Mutations in a minibinder against the regulatory protein zeste

The target is the regulatory protein zeste from Petrolisthes.

Target sequence: MERTAPLSQTQRMALLNLIKERDSIVNNKSTAPVIIEAKKRTWEEIVVKFNALNPDQQPRSTKQLKRSYNHVKRKVKDEDREFKKKIKVTGGGCPPTAP

Starting binder sequence: SLSYEERAELLKAILRRLIEAAKEIGFDALVKVSKEILSEVEAGGMSEAELSLAERKARNLTGVARAVKADQEEDARNQ

The predicted pose of the binder on its target:
């Protein structure tokens, strides 16, 4: 969205740390109603804590942070795939920079 | 410029409005944090740095409430 700047590297790390602390709920695959509700409450907590860490930065909604997390997950998967291709081609030479 | 006391009174008013806005959109975590900040301001004894931080947090969280409300309105329109 043109109105919202991408998260900085520092902001992305802060988001990832908040998610890591709550990984078992955020990344739970269950569709049980109690888990869906727990995910909603967990994301609300992440949003509040994220914005409180950076009160001078543009405020971010739940949807915006979820999109940022999805982009990071996608980017990591793509980089891992390209890393594996480079290892296969180079025969295990000097490894590329990992994410 | 506003005095410390005037800033504290304005901040309490902002937080009370923020709490009501957060309740209206069902954002319970925001209600909780905003009430915690309000309680700190009401207790008094905040340093200048603490008051300044609380002011910046309240401004930011007001923006969070607006952004979440806008998301909810967008979602309702797309149903």
């Amino acid at each position: 969205m043109e109105r919202t700047a991408p998260l900085s590297q520092t902001q992305r790390m802060a988001l990832l740390n908040l998610i890591k602390e709550r990984d078992s709920i955020v990344n739970n695959k269950s569709t049980a109603p109690v888990i869906i509700e727990a995910k909603k409450r967990t994301w609300e907590e992440i949003v509040v804590k994220f914005n409180a860490l950076n009160p001078d930065q543009q405020p971010r909604s739940t949807k915006q942070l979820k999109r940022s997390y999805n982009h990071v997950k996608r980017k990591v998967k793509d980089e891992d795939r390209e890393f594996k291709k480079k290892i296969k081609v180079t025969g295990g030479g000097c490894p590329p920079t990992a994410p | 410029s506003l005095s410390y006391e005037e800033r504290a009174e304005l901040l309490k008013a902002i937080l009370r409005r923020l709490i009501e806005a957060a309740k209206e959109i069902g954002f319970d975590a925001l209600v909780k944090v905003s009430k915690e900040i309000l309680s700190e301001v009401e207790a008094g004894g905040m340093s200048e740095a603490e008051l300044s931080l609380a002011e910046r947090k309240a401004r930011n969280l007001t923006g969070v409430a607006r952004a979440v409300k806008a998301d909810q309105e967008e979602d309702a329109r797309n149903q």

All structures here are predicted, and each mutation's effect is inferred from the modelled interface rather than measured.

The first variant, L53E, comes out far behind the starting design in the prediction. Binder L53, on helix 3, only grazes target P55, and the glutamate finds no lasting partner. Further along the helix, K57 leaves target P55, N60 loses its hydrogen bond to the backbone of target Q57, and V64 leaves target P59, although binder A29 gains a backbone hydrogen bond to target E44. A charge here may shift how the helix sits. The starting design remains the current lead.

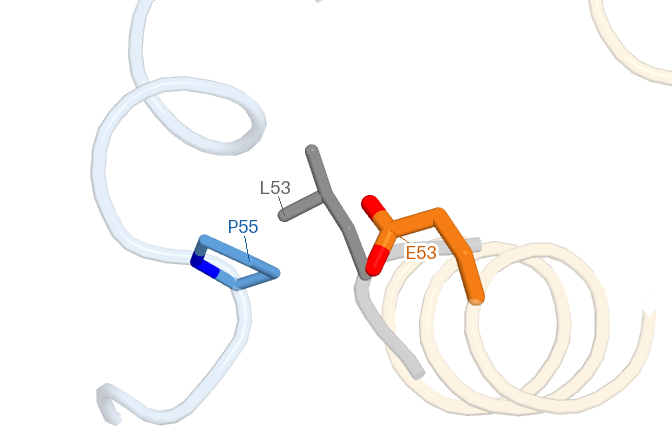
L53E beside target P55, with the old side chain in gray, the new one in orange and the target in blue. The close-ups each come from a single predicted structure, whose polar contacts are dashed; the discussion ignores those that don't recur across predictions.

D71F underperforms badly in silico. The aspartate, on binder helix 3, hydrogen-bonds to target S61 and rests against target K63. Phenylalanine cannot make that bond, which may explain the loss, but the variant is placed too uncertainly to tell what the ring does.

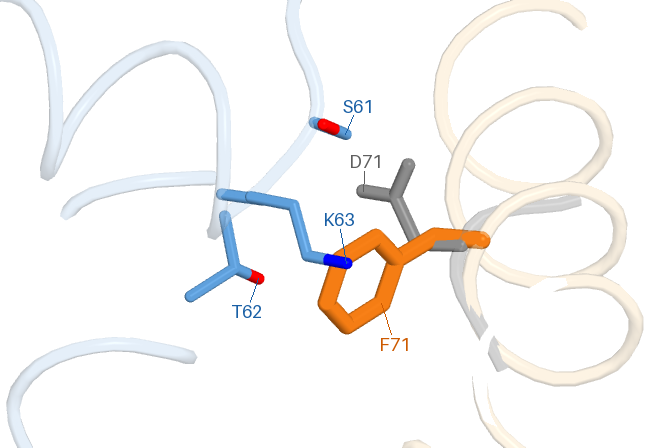
D71F laid onto the earlier design's pose, with target S61, T62 and K63.

With V33E/R56I, computed binding goes down sharply. Binder R56 forms a salt bridge with target D56, whereas isoleucine merely lies against target P55 and D56. On binder helix 2, E33 still meets target V48, but brings a charge to a nonpolar contact. Either mutation could be responsible.

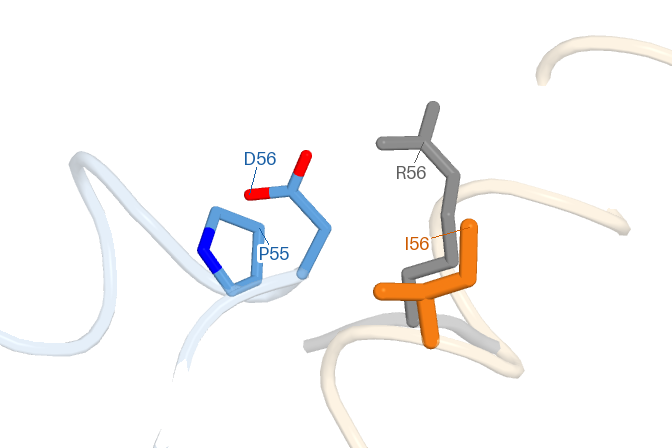
R56I with target P55 and D56.

Predicted affinity is lower for V64T. The valine, on binder helix 3, sits against target N51 and P59, while the threonine touches target V47 and hydrogen-bonds to N51. The two side chains are similar in size, so the new bond apparently fails to repay the loss of nonpolar contact with the proline.

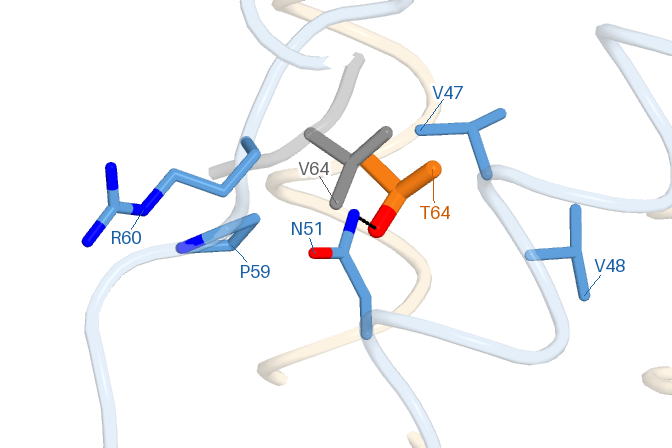
V64T with target V47, N51 and P59 among the surrounding residues.

V64W, at the same position, falls far behind the current lead in the prediction. No reliable binding arrangement emerges. The space that valine fills beside target N51 and P59 is probably too small for an indole ring, and together with the threonine result this suggests a preference for a compact, nonpolar side chain.

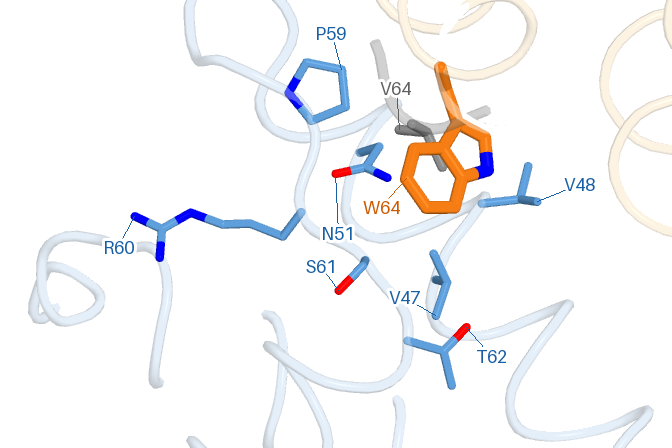
V64W amid target residues including V47, V48, N51 and P59.

A29Y/G63W also underperforms by a wide margin in silico. Binder A29, on helix 2, contacts target E44, and G63, on helix 3, just brushes target P59. Large aromatic groups at these two small sites could hold the helices away from the target, but the modelled complex is too doubtful to show this, and neither mutation is tested alone.

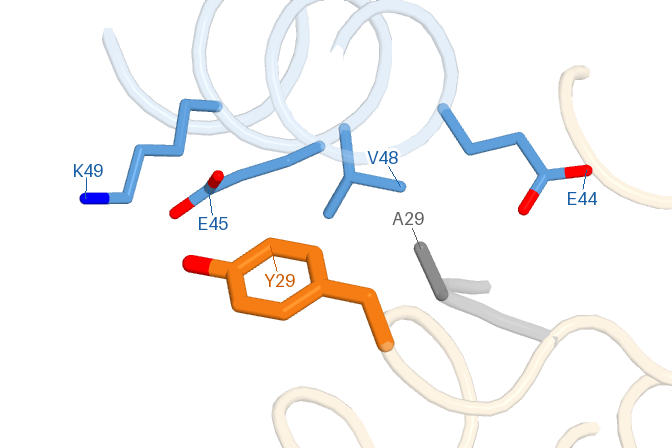
A29Y with target E44, E45, V48 and K49.

Computed binding drops steeply with F27I. From a binder loop, the phenylalanine spans target E44, V47 and V48. Isoleucine keeps only E44, and binder V64 also loses touch with target P59. Hydrophobic character alone seems insufficient here, since the shorter, branched side chain misses both valines that the ring covers.

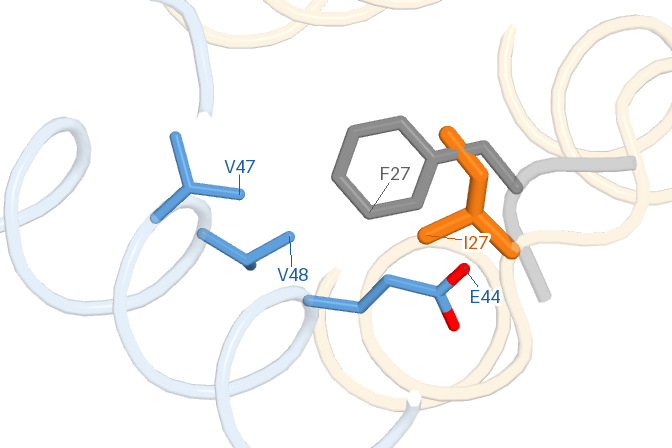
F27I with target E44, V47 and V48.

For N60Y, predicted affinity is much lower. Binder N60, on helix 3, nestles against target N51 and P55 and hydrogen-bonds to the backbone of target Q57. The variant has no dependable placement on the target. Tyrosine can form hydrogen bonds too, but it is probably too long to stand in for a short amide so near the target's main chain.

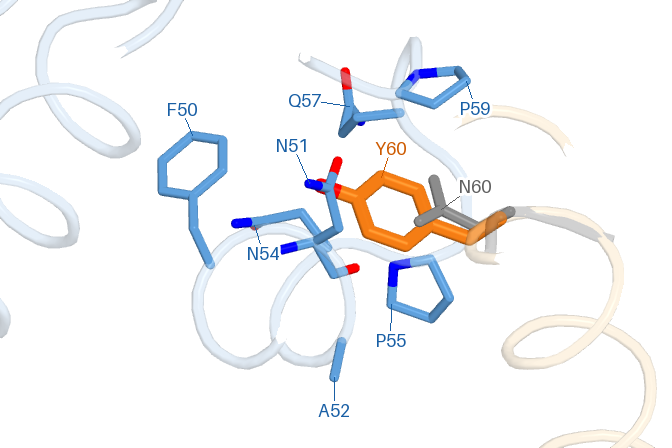
N60Y laid onto the earlier design's pose, near target N51, P55, Q57 and P59.

D71L comes out far behind in the prediction, and its position on the target is unresolved. Leucine resembles aspartate in shape, yet offers neither a hydrogen bond to target S61 nor a negative charge near target K63. Since phenylalanine fares similarly, lost polarity is a likelier explanation than bulk alone.

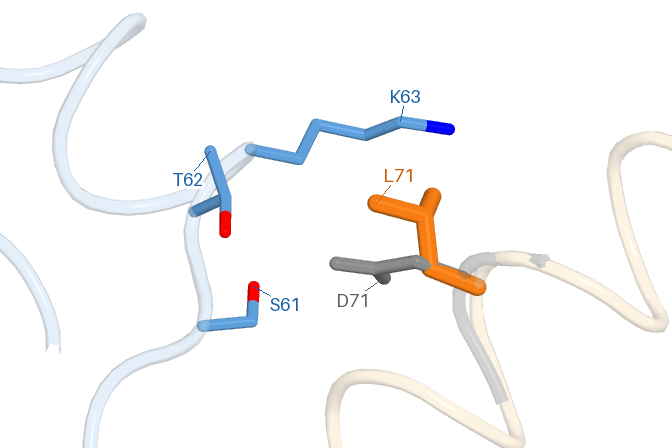
D71L laid onto the earlier design's pose, with target S61, T62 and K63.

The variant E74A/R77Q underperforms the current lead in silico. Alanine removes the salt bridge from binder E74 to target K63, while binder position 77 has no persistent target contact before or after. The missing bridge is a plausible cause, though an effect of R77Q cannot be excluded.

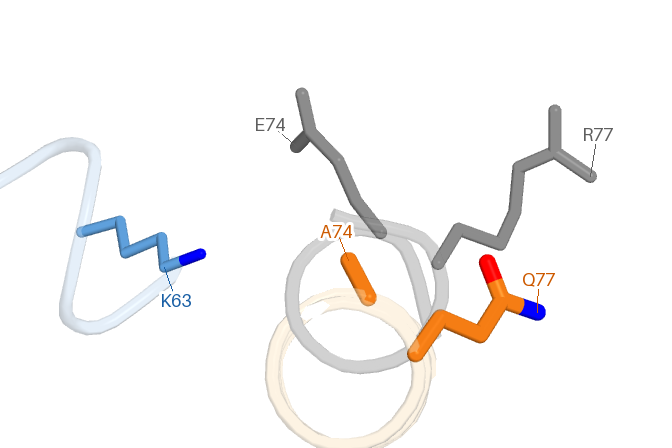
E74A/R77Q with target K63.

Computed binding goes down with A67T. Both side chains lie against target S61, so the contacts do not explain the result. One possibility is that the beta-branched threonine suits binder helix 3 less well than alanine does.

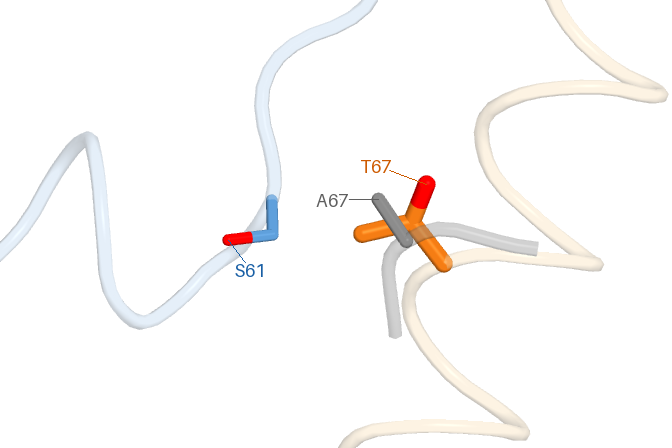
A67T with target S61.

I14T/V33A comes out ahead in the prediction and becomes the current lead, so both mutations are carried forward. Position 14, on binder helix 1, makes no sustained contact with the target in either form. On helix 2, alanine only skims target V48, which the valine rested against. Meanwhile binder N60 gains a hydrogen bond to the backbone of target P55. The smaller residue at 33 may let the binder settle differently, but the gain cannot be assigned to either mutation alone.

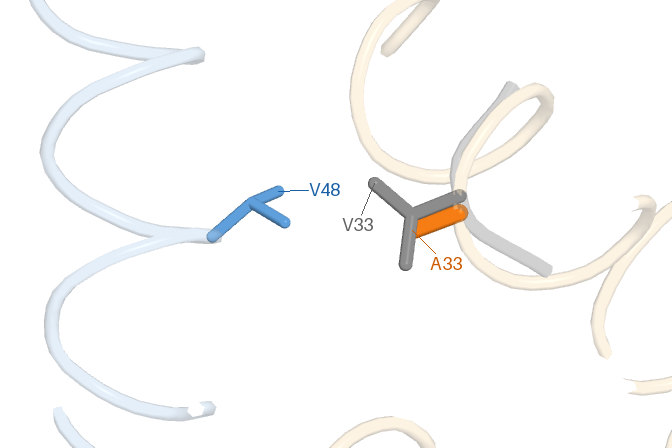
V33A with target V48.

Against this new lead, N60I/G63F has far lower predicted affinity. An isoleucine side chain cannot reproduce the hydrogen bonds from binder N60 to the backbone of target P55 and Q57, and phenylalanine adds a ring where binder G63 lightly meets target P59. Lost bonds and crowding are both credible causes, though the variant's binding geometry is uncertain.

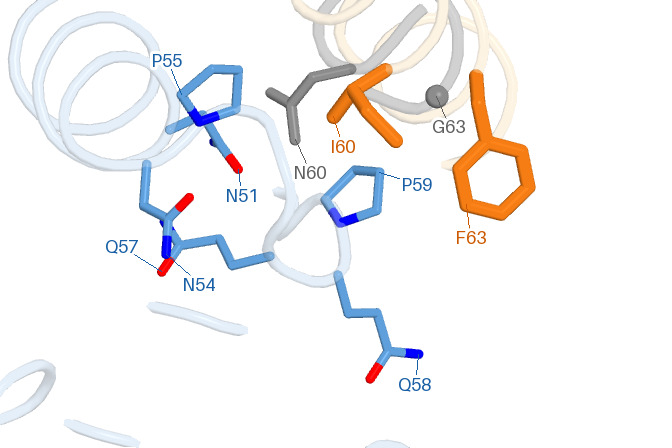
N60I/G63F laid onto the earlier design's pose, near target N51, P55, Q57 and P59.

E5S leaves computed binding essentially unchanged and is not kept. Neither glutamate nor serine at this site on binder helix 1 engages the target in a lasting way, which fits the neutral outcome.

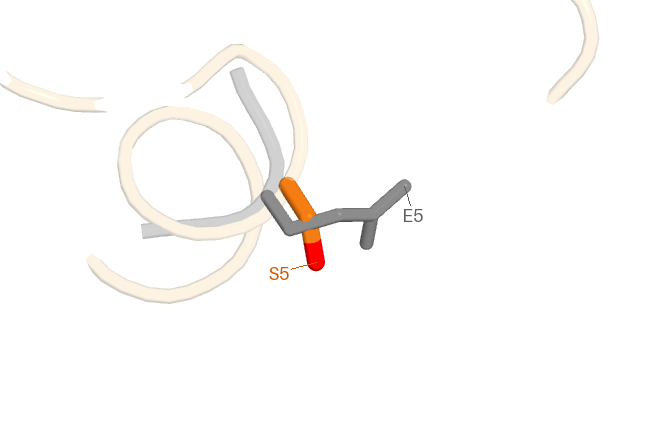
E5S, with no target residue close enough to be drawn.

D75L underperforms heavily in silico. Binder D75, near the end of helix 3, forms a salt bridge with target K63, and leucine supplies no stable contact in its place. As with the mutations at binder positions 71 and 74, the result suggests that this lysine favors acidic neighbors.

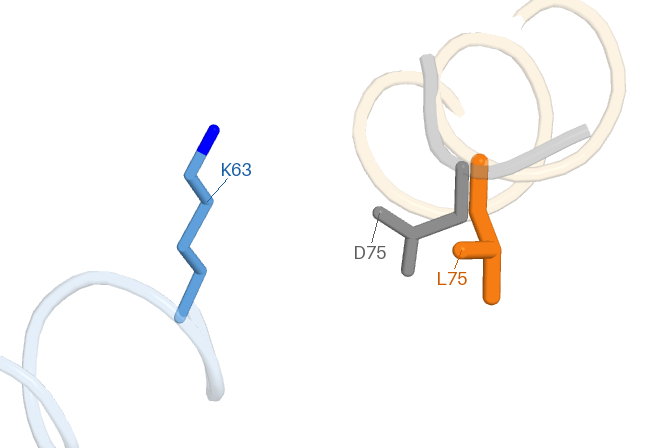
D75L with target K63.

L61F outperforms the current lead in silico and is kept. The leucine, on binder helix 3, has no consistent contact with the target, whereas phenylalanine reaches target V48, N51 and A52. Binder A67 loses its contact with target S61, but covering this largely nonpolar patch of target helix appears to be worth more. Here an aromatic ring seems to fill available space without sacrificing a hydrogen bond.

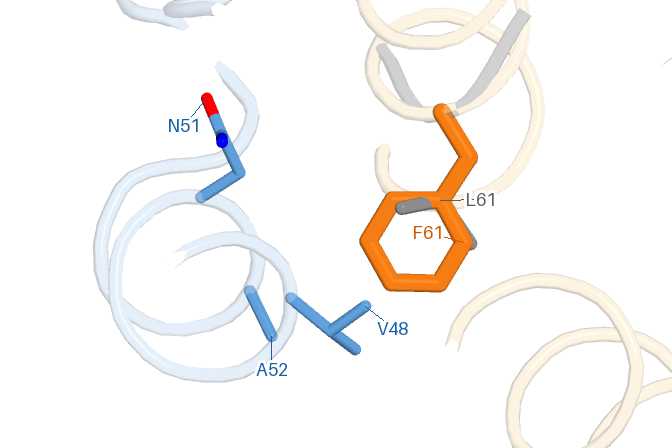
L61F with target V48, N51 and A52.

The best design overall is I14T/V33A/L61F, which comes out far ahead of the starting design in the prediction and has a confidently modelled interface.

Final binder sequence: SLSYEERAELLKATLRRLIEAAKEIGFDALVKASKEILSEVEAGGMSEAELSLAERKARNFTGVARAVKADQEEDARNQ

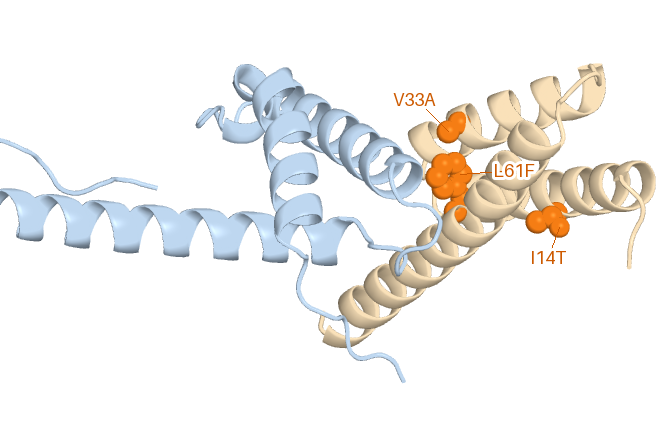
The whole final complex, with the target in pale blue, the binder in pale orange and the side chains of I14T/V33A/L61F as orange spheres.

The predictions favor a binder that covers the target helix around V48 with nonpolar side chains: aromatic rings at binder positions 27 and 61, supported by L30, with A29 against target E44. Alanine at binder position 33 is favored in combination with threonine at 14. Along the target loop from P55 to P59, they favor binder R56 to pair with target D56, a short amide at N60 to hydrogen-bond to the backbone, and a compact, nonpolar V64. Near target S61 and K63 they favor acidic residues, chiefly binder D71 and D75. Binder E74 may help as well, although its salt bridge is not among the final design's contacts.

The changes to avoid, by these predictions, are hydrophobic replacements for the binder's hydrogen-bonding and salt-bridging residues, glutamate at 53, threonine at 64 or 67, and loss of the ring at 27. Large rings are disfavored at binder positions 60, 64 and 71, and possibly at 29 and 63, which change only in paired mutations. Added bulk is favored at 61, where it reaches target surface that the original side chain does not.